An aspartate on a helix, bordered by a patch of methionine, leucine and phenylalanine side chains, marks this site on a PqqD family protein from an Anaerolineales bacterium. The binder was a 124-residue nanobody. Every structure and binding verdict here was computed rather than measured.

Target: MIEQGTPKIAPEIIWRFMDDSAVVISPAGGNVRVLNGMGTIIWKMLAQEENTQSIHQYLVTHYEVSPEQAQQDLRTFLNDLTERGLLVW

Starting nanobody: QVQLVESGGGLVQAGGSLRLSCAASRRILFLEAMAWFRQAPGKEREFVAKIKWDDGSTTYGDSVKGRFTISRDKGKNTVYLQMDSLKPEDTAVYYCAASIEDLDTVREEDFLYWGQGTQVTVSS

In silico complex, binder last:
């Protein structure tokens, strides 16, 4: 279950949309992260401060995955971004 | 939870070839890359090859460049490793891995999904 409300991109994060990708600079070490496809779409939704339920519904509606699989993969994705300092809750 | 299952390992003579496969049990929504790592007895796990899932571009470790080829079949959620000109030093457990981030480096901590591994043994 996705229990967390509305994650936000951390205010010190430098990012841009370039071509069809979100390019994000990691605060730890300055590593450049390039998100593509679905990751960029979700990053755009995060930049617009959409809540996790809205993001989950988007995944279920647009991709051939079950609600449970979408929840698992979204949780993994958001947790990874949070652990790397890119999201705040 | 998604599972990565390797197959194709075995015993082969030096100079021979093997083809490894790794199938994901389902589509990984945020998949950016799949990779092969290997671990020889008593050694650290080392990077072998990576393929970016969308465009198919590849990266190889120096010790296997020119001998190994990574490829994928997106419809089957499967990555392959063609290993040619095998040497005894290629003997290792080969692990499949998947990442939801596309980083320039190839460190094992960048990969969130791992298979159980398949043994490759190259005899002299």
């Amino acid at each position: 279950m996705i229990e967390q409300g509305t994650p936000k991109i951390a205010p010190e994060i430098i990012w841009r949309f370039m071509d069809d990708s979100a390019v994000v600079i990691s605060p730890a070490g300055g590593n450049v992260r390039v998100l593509n496809g679905m990751g960029t779409i979700i990053w755009k939704m995060l930049a617009q401060e959409e809540n996790t339920q809205s993001i989950h519904q988007y995944l279920v509606t647009h991709y051939e995955v079950s609600p449970e699989q979408a929840q698992q993969d979204l949780r993994t994705f958001l947790n990874d971004l949070t652990e790397r300092g890119l999201l705040v809750w | 939870q998604v599972q990565l299952v390797e197959s194709g390992g075995g015993l082969v003579q030096a100079g021979g070839s093997l083809r490894l496969s790794c199938a994901a049990s389902r589509r990984i929504l945020f998949l950016e890359a799949m990779a092969w790592f290997r671990q020889a007895p008593g050694k650290e796990r080392e990077f072998v090859a990576k393929i970016k899932w969308d465009d198919g571009s590849t990266t190889y470790g120096d010790s296997v460049k020119g001998r190994f080829t990574i490829s994928r079949d997106k419809g089957k959620n499967t990555v392959y490793l063609q290993m040619d000109s095998l040497k005894p030093e290629d003997t290792a457990v080969y692990y499949c891995a998947a990442s939801i981030e596309d980083l320039d480096t190839v460190r094992e901590e960048d990969f969130l999904y791992w298979g159980q591994g398949t043994q490759v043994t190259v005899s002299s």

Numbering is sequential along each chain and follows no antibody scheme. Each variant was made from the current lead, initially the starting nanobody, and compared with it.

## L29F and I100L

With L29F in CDR1 and I100L in CDR3, the nanobody was predicted to bind far more loosely. F29 still touched target M38 and V65 but lost packing on A70 and D73, while L100 lost target D80. The ring may have been too bulky, though neither swap was tested alone. Both were dropped.

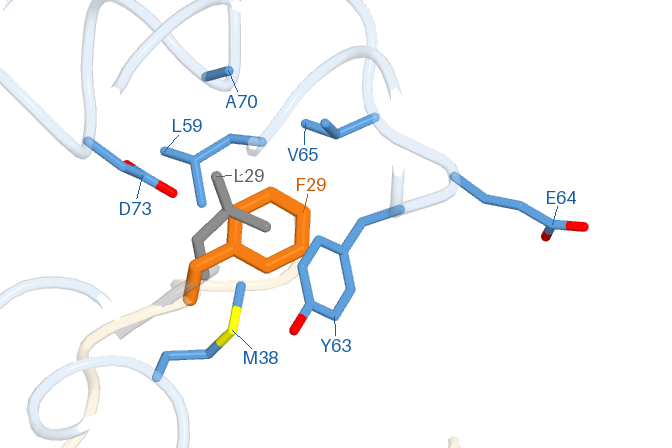
L29F near target M38, V65, A70 and D73, with the old side chain gray, the new one orange and target residues blue. Dashes in these pictures mark polar contacts in a single prediction; the text counts only contacts that most of the models share.

## I100L and E101F

Provided I100L and E101F were both present in CDR3, the modelled hold tightened. E101 had formed salt bridges with target R33 and R84, but sat near the like charge of D80. F101 instead packed on target R33, L35, L81 and L86, while L100 kept only F77. Binder D102 gained backbone hydrogen bonding with target V34. Trading a charge for nonpolar packing plausibly helped, and the pair became the current lead.

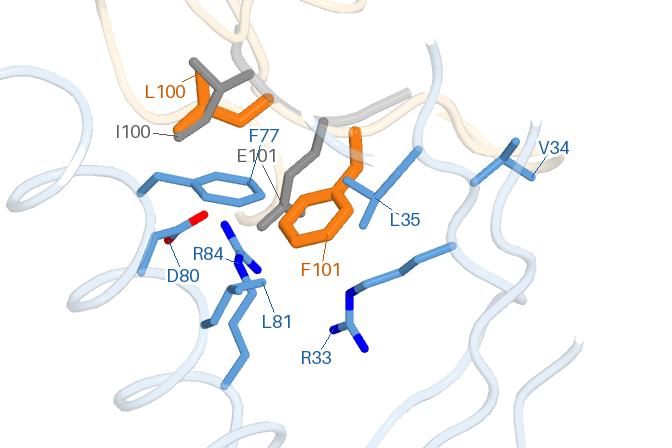
E101F and I100L near target R33, L35, F77, D80, L81 and R84.

## I28T and Y113N

Here I28T in CDR1 and Y113N in CDR3 lowered predicted binding. T28 packed on target D73, which I28 had only grazed, while N113 lost the tyrosine's faint touch on T76. Binder F30 also slipped off target L59. These small shifts offered no clear explanation, and the lead stood.

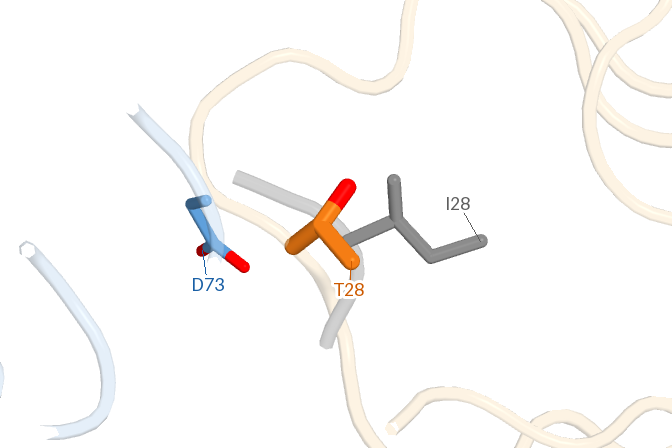
I28T beside target D73.

## K52R

With K52R in CDR2, the nanobody was expected to bind much like the current lead. The arginine hydrogen-bonded to target N36, which the lysine had hardly reached. An exposed polar contact may gain little over bonding to water. The swap was not kept.

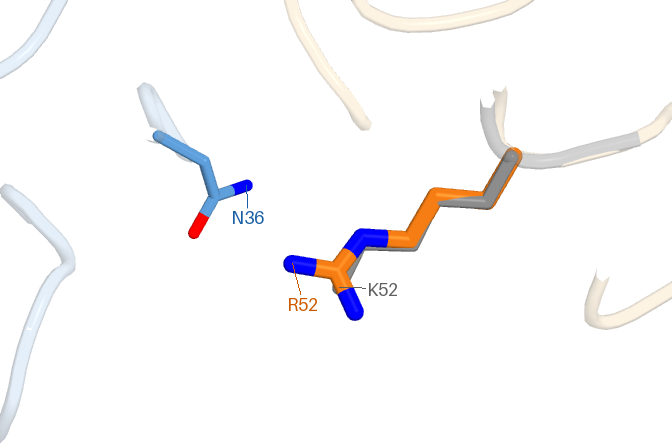
K52R beside target N36.

## D102S and D110N

When CDR3 carried D102S and D110N, the computed hold loosened. S102 preserved the backbone bond to target V34, but N110 reduced a salt bridge with target R84 to a neutral hydrogen bond. Binder F101 also left target L81 and L86. The lost charge pairing was one possible cause, and both aspartates stayed.

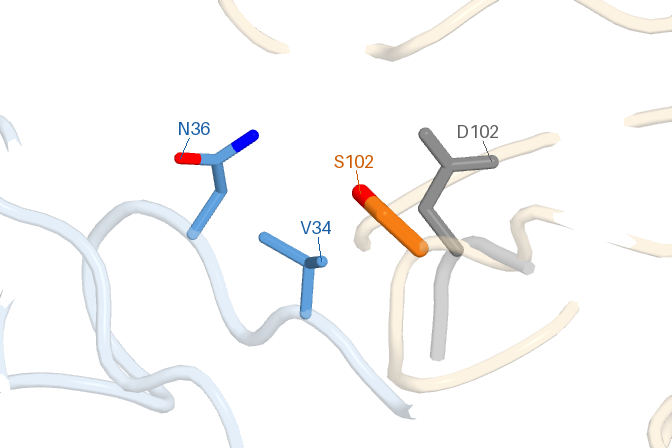
D102S near target V34 and N36.

## L29K and F30N

Together, L29K and F30N in CDR1 sharply lowered predicted binding, and the variant could not be placed reliably on the target. L29 had covered target M38 and V65, while F30 had nestled among M38, I42, L59, L74 and F77. Charged or polar side chains would be expected to suit this greasy patch poorly. Neither was kept.

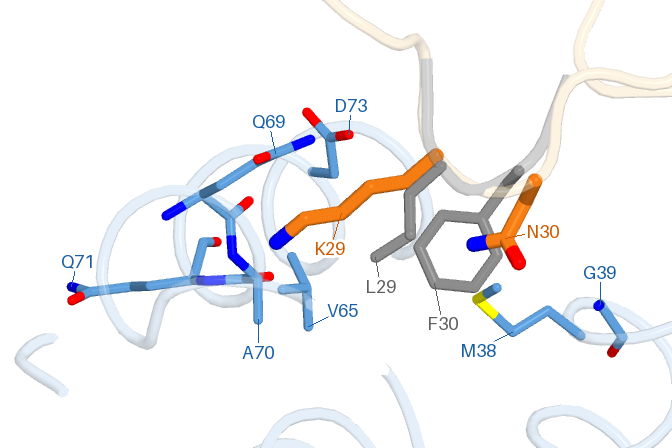
F30N and L29K, laid onto the earlier design's pose, near target M38, G39, V65 and D73.

## R26L and I28V

With R26L and I28V in CDR1, modelled binding was far weaker, and no dependable binding geometry emerged. R26 had formed a salt bridge with target D73 and a hydrogen bond with Q72, neither possible for a leucine side chain. Since I28 only brushed D73, losing the arginine seemed the likelier cause. The lead was unchanged.

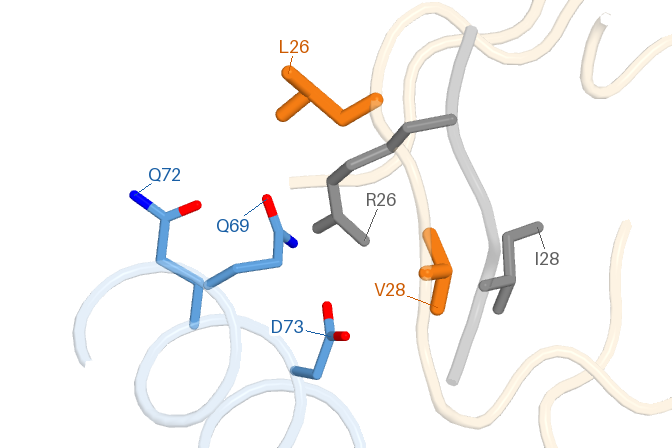
R26L and I28V near target Q69, Q72 and D73.

## F30Y and D102L

Once F30Y in CDR1 and D102L in CDR3 were in place, the predicted hold loosened greatly. The nanobody shifted, and Y30 retained only target M38 and L59 from the phenylalanine's pocket. L102 packed on target R33 but lost the backbone bond to V34. A hydroxyl may have fitted the nonpolar pocket badly, though either swap could have moved the binder. Both were discarded.

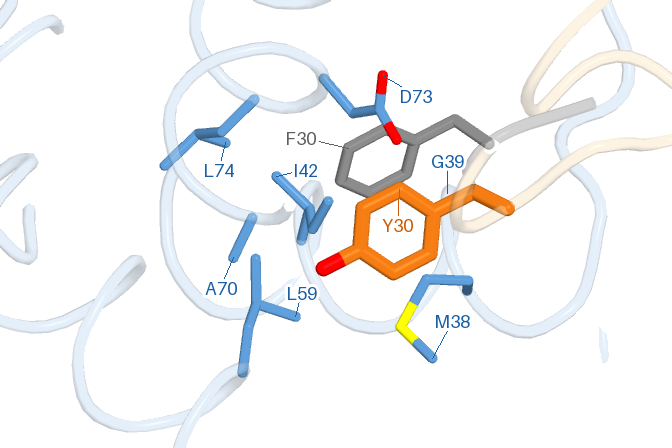
F30Y near target M38, I42, L59, D73 and L74.

## K52S and L103D

Here K52S in CDR2 and L103D in CDR3 kept computed binding about steady. D103 added a salt bridge to the leucine's packing on target R33, while S52 gave up a marginal contact with N36. Binder E109 lost its backbone bond to target R84, so gains and losses may have cancelled. The lead stayed as it was.

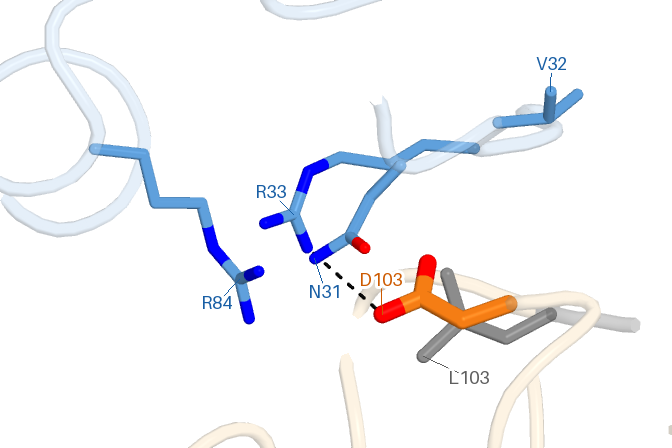
L103D near target N31, V32, R33 and R84.

## F101T

With F101T in CDR3, the nanobody was predicted to bind about as well as the current lead. Threonine kept the packing on target R33 and L35 without reaching L81 or L86, suggesting that the ring's extra reach mattered little. F101 was retained.

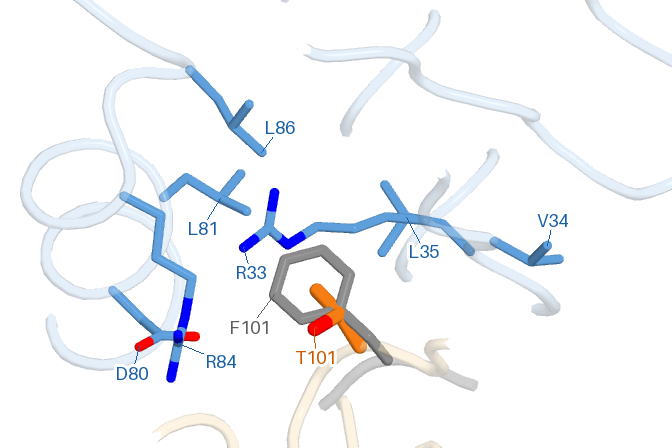
F101T near target R33, L35, L81 and L86.

## R26Y

When CDR1 carried R26Y, the modelled hold became far looser. Tyrosine still packed on target Q69 but lost the hydrogen bond to Q72 and the salt bridge to D73. Binder F30 also lost target L59. This lone swap showed that R26 mattered to the prediction, probably through its charge and hydrogen bonding, and the arginine stayed.

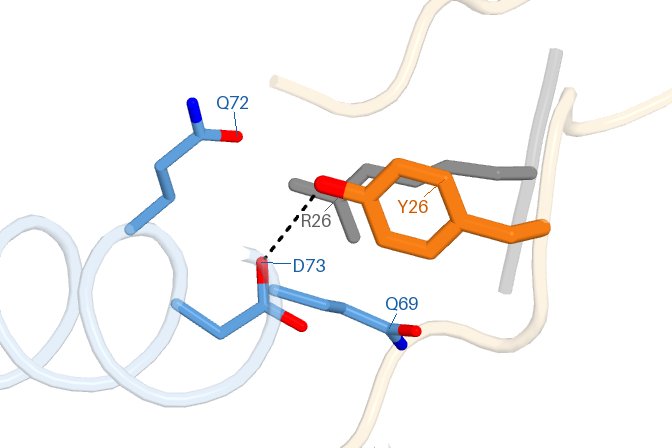
R26Y near target Q69, Q72 and D73.

## I28K and K52A

I28K in CDR1, together with K52A in CDR2, lowered predicted binding steeply. K28 gained a salt bridge with target D73, and A52 lost only a glancing contact with N36. The contacts did not explain the drop, although I28 may have helped shape its loop. Neither swap was carried forward.

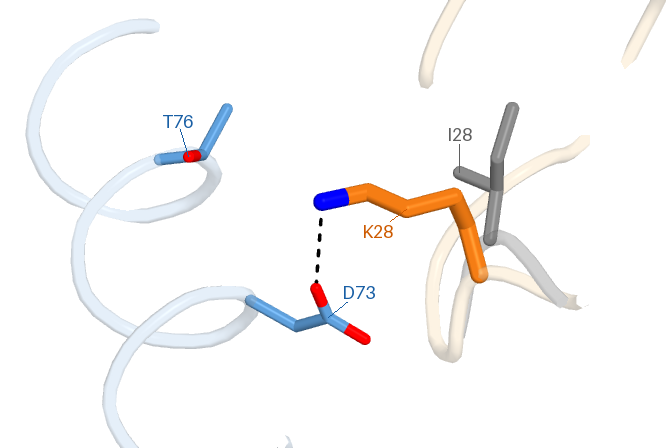
I28K near target D73 and T76.

## L112G

With L112G in CDR3, the nanobody was expected to bind much more loosely. Glycine removed the leucine's packing on target D80, and binder R27 lost its backbone bond to target Q69. So large an effect suggested that L112 also braced CDR3, which glycine would leave more flexible. The leucine remained.

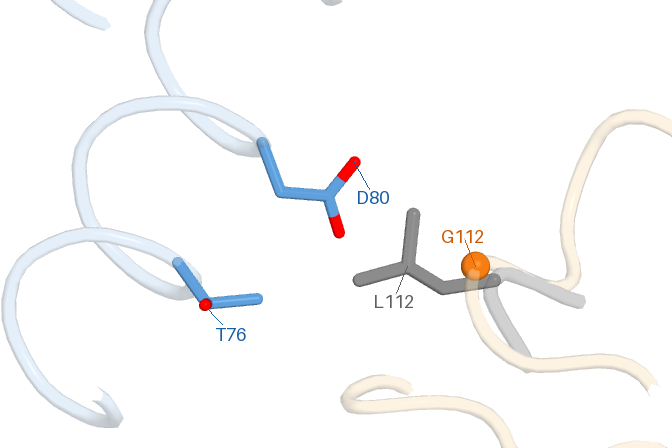
L112G near target T76 and D80.

## F101E and D102N

Provided CDR3 carried F101E and D102N, the computed hold loosened. The restored glutamate regained its salt bridges to target R33 and R84, along with its unfavorable closeness to D80. N102 lost the backbone bond to target V34. Since threonine had been tolerated at 101, charge seemed a likelier problem there than size, though D102N may have contributed. The lead stood.

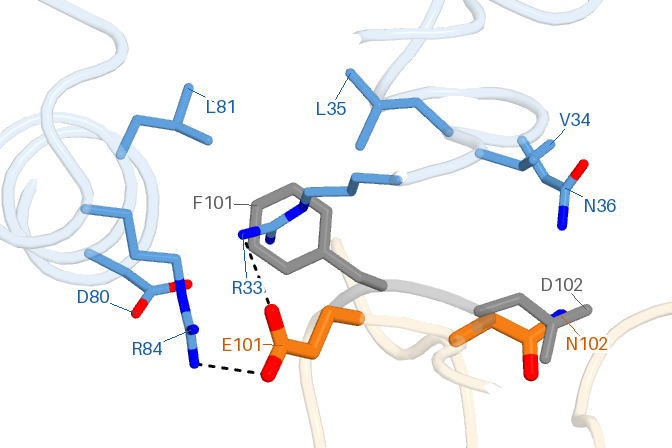
F101E and D102N near target R33, V34, D80 and R84.

## L103P

Here L103P in CDR3 raised predicted binding. L103 had packed on target R33, whereas proline merely skimmed V32. Its neighbor, binder D104, gained packing and backbone hydrogen bonding with target V32, even as F101 left L81 and L86. Proline restricts the backbone and probably set the loop up to pair with this target strand. The variant became the current lead.

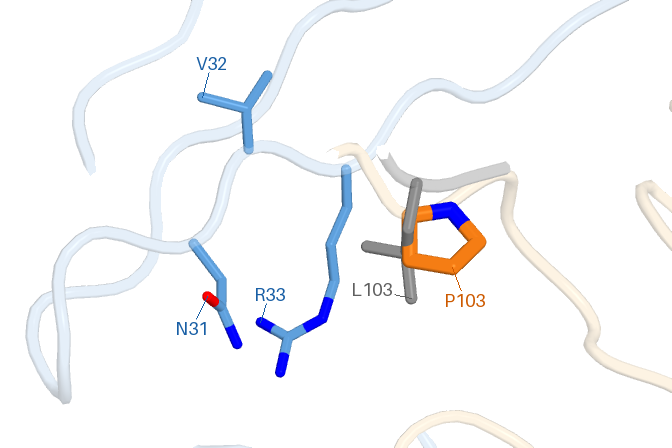
L103P near target N31, V32 and R33.

## E32T and K52R

With E32T in CDR1 and K52R in CDR2, the nanobody was predicted to bind more tightly. T32 kept the glutamate's bond to the backbone of target N36 but lost the bond to its side chain and the packing on L35. Binder L29 gained a backbone bond to N36. R52 hydrogen-bonded to target S21 and packed on V34, where K52 had made no lasting contact. K52R alone had been neutral on an earlier lead, so the gain could have come from T32 or from the arginine's new setting. Both were carried forward.

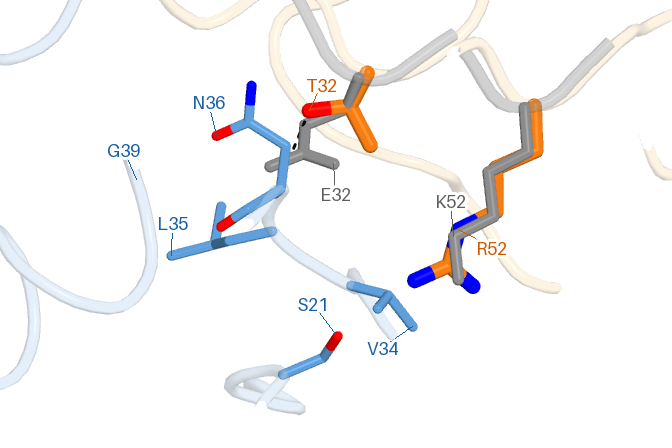
E32T and K52R near target S21, V34, L35 and N36.

## F30K

When CDR1 carried F30K, the modelled hold weakened drastically, leaving no trustworthy placement on the target. F30 had filled the pocket lined by target M38, G39, I42, L59, D73, L74 and F77. Lysine would remove that aromatic packing and probably bury a charge among mostly nonpolar groups. The swap was dropped.

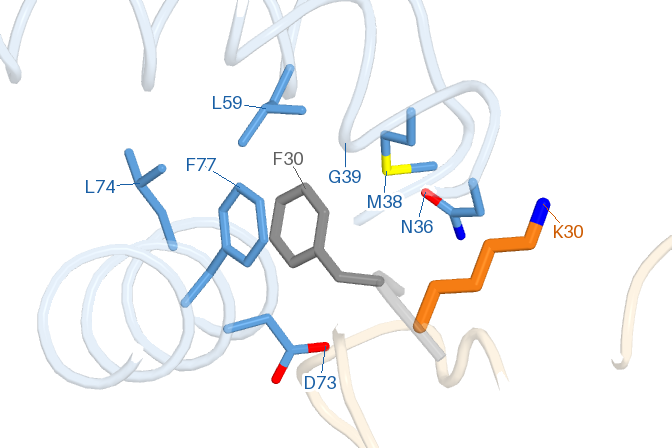
F30K, laid onto the earlier design's pose, near target M38, L59, D73, L74 and F77.

## The best design

The best design carried E32T, K52R, I100L, E101F and L103P. It was predicted to bind far better than the starting nanobody, with a confidently modelled interface.

Final nanobody: QVQLVESGGGLVQAGGSLRLSCAASRRILFLTAMAWFRQAPGKEREFVAKIRWDDGSTTYGDSVKGRFTISRDKGKNTVYLQMDSLKPEDTAVYYCAASLFDPDTVREEDFLYWGQGTQVTVSS

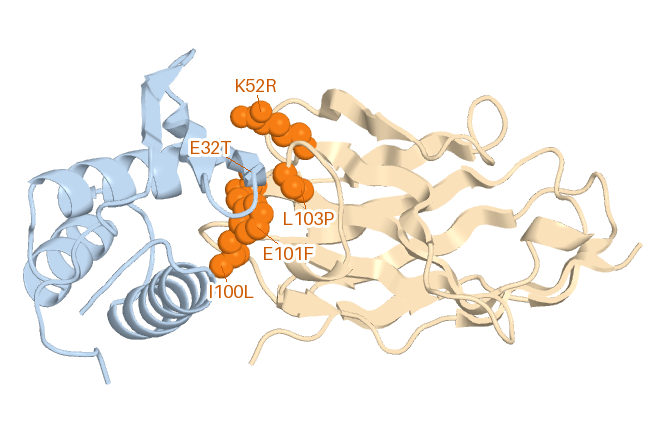
The whole final complex, with the target pale blue, the binder pale orange and side chains that differ from the start as orange spheres.

## What the target wants

On the target's helices, the predictions favored phenylalanine at binder position 30 in the nonpolar pocket, leucine at 29 over target M38 and V65, and arginine at 26 against target D73. In CDR3 they favored leucine at 112 against target D80 and an uncharged residue at 101, where phenylalanine and threonine fared alike.

Along the target's strand, they favored a backbone that could pair with V32 and V34, with proline at binder position 103 and the aspartates at 102 and 110 left in place. Threonine at 32 and arginine at 52 were favored as a pair.

The predictions argued against polar or charged side chains at binder position 30, replacing R26, and glycine at 112. Every variant that altered I28 or L29 also fared worse, though always alongside another swap. Added salt bridges did not reliably improve predicted binding, so nonpolar fit and backbone pairing looked like the better guides.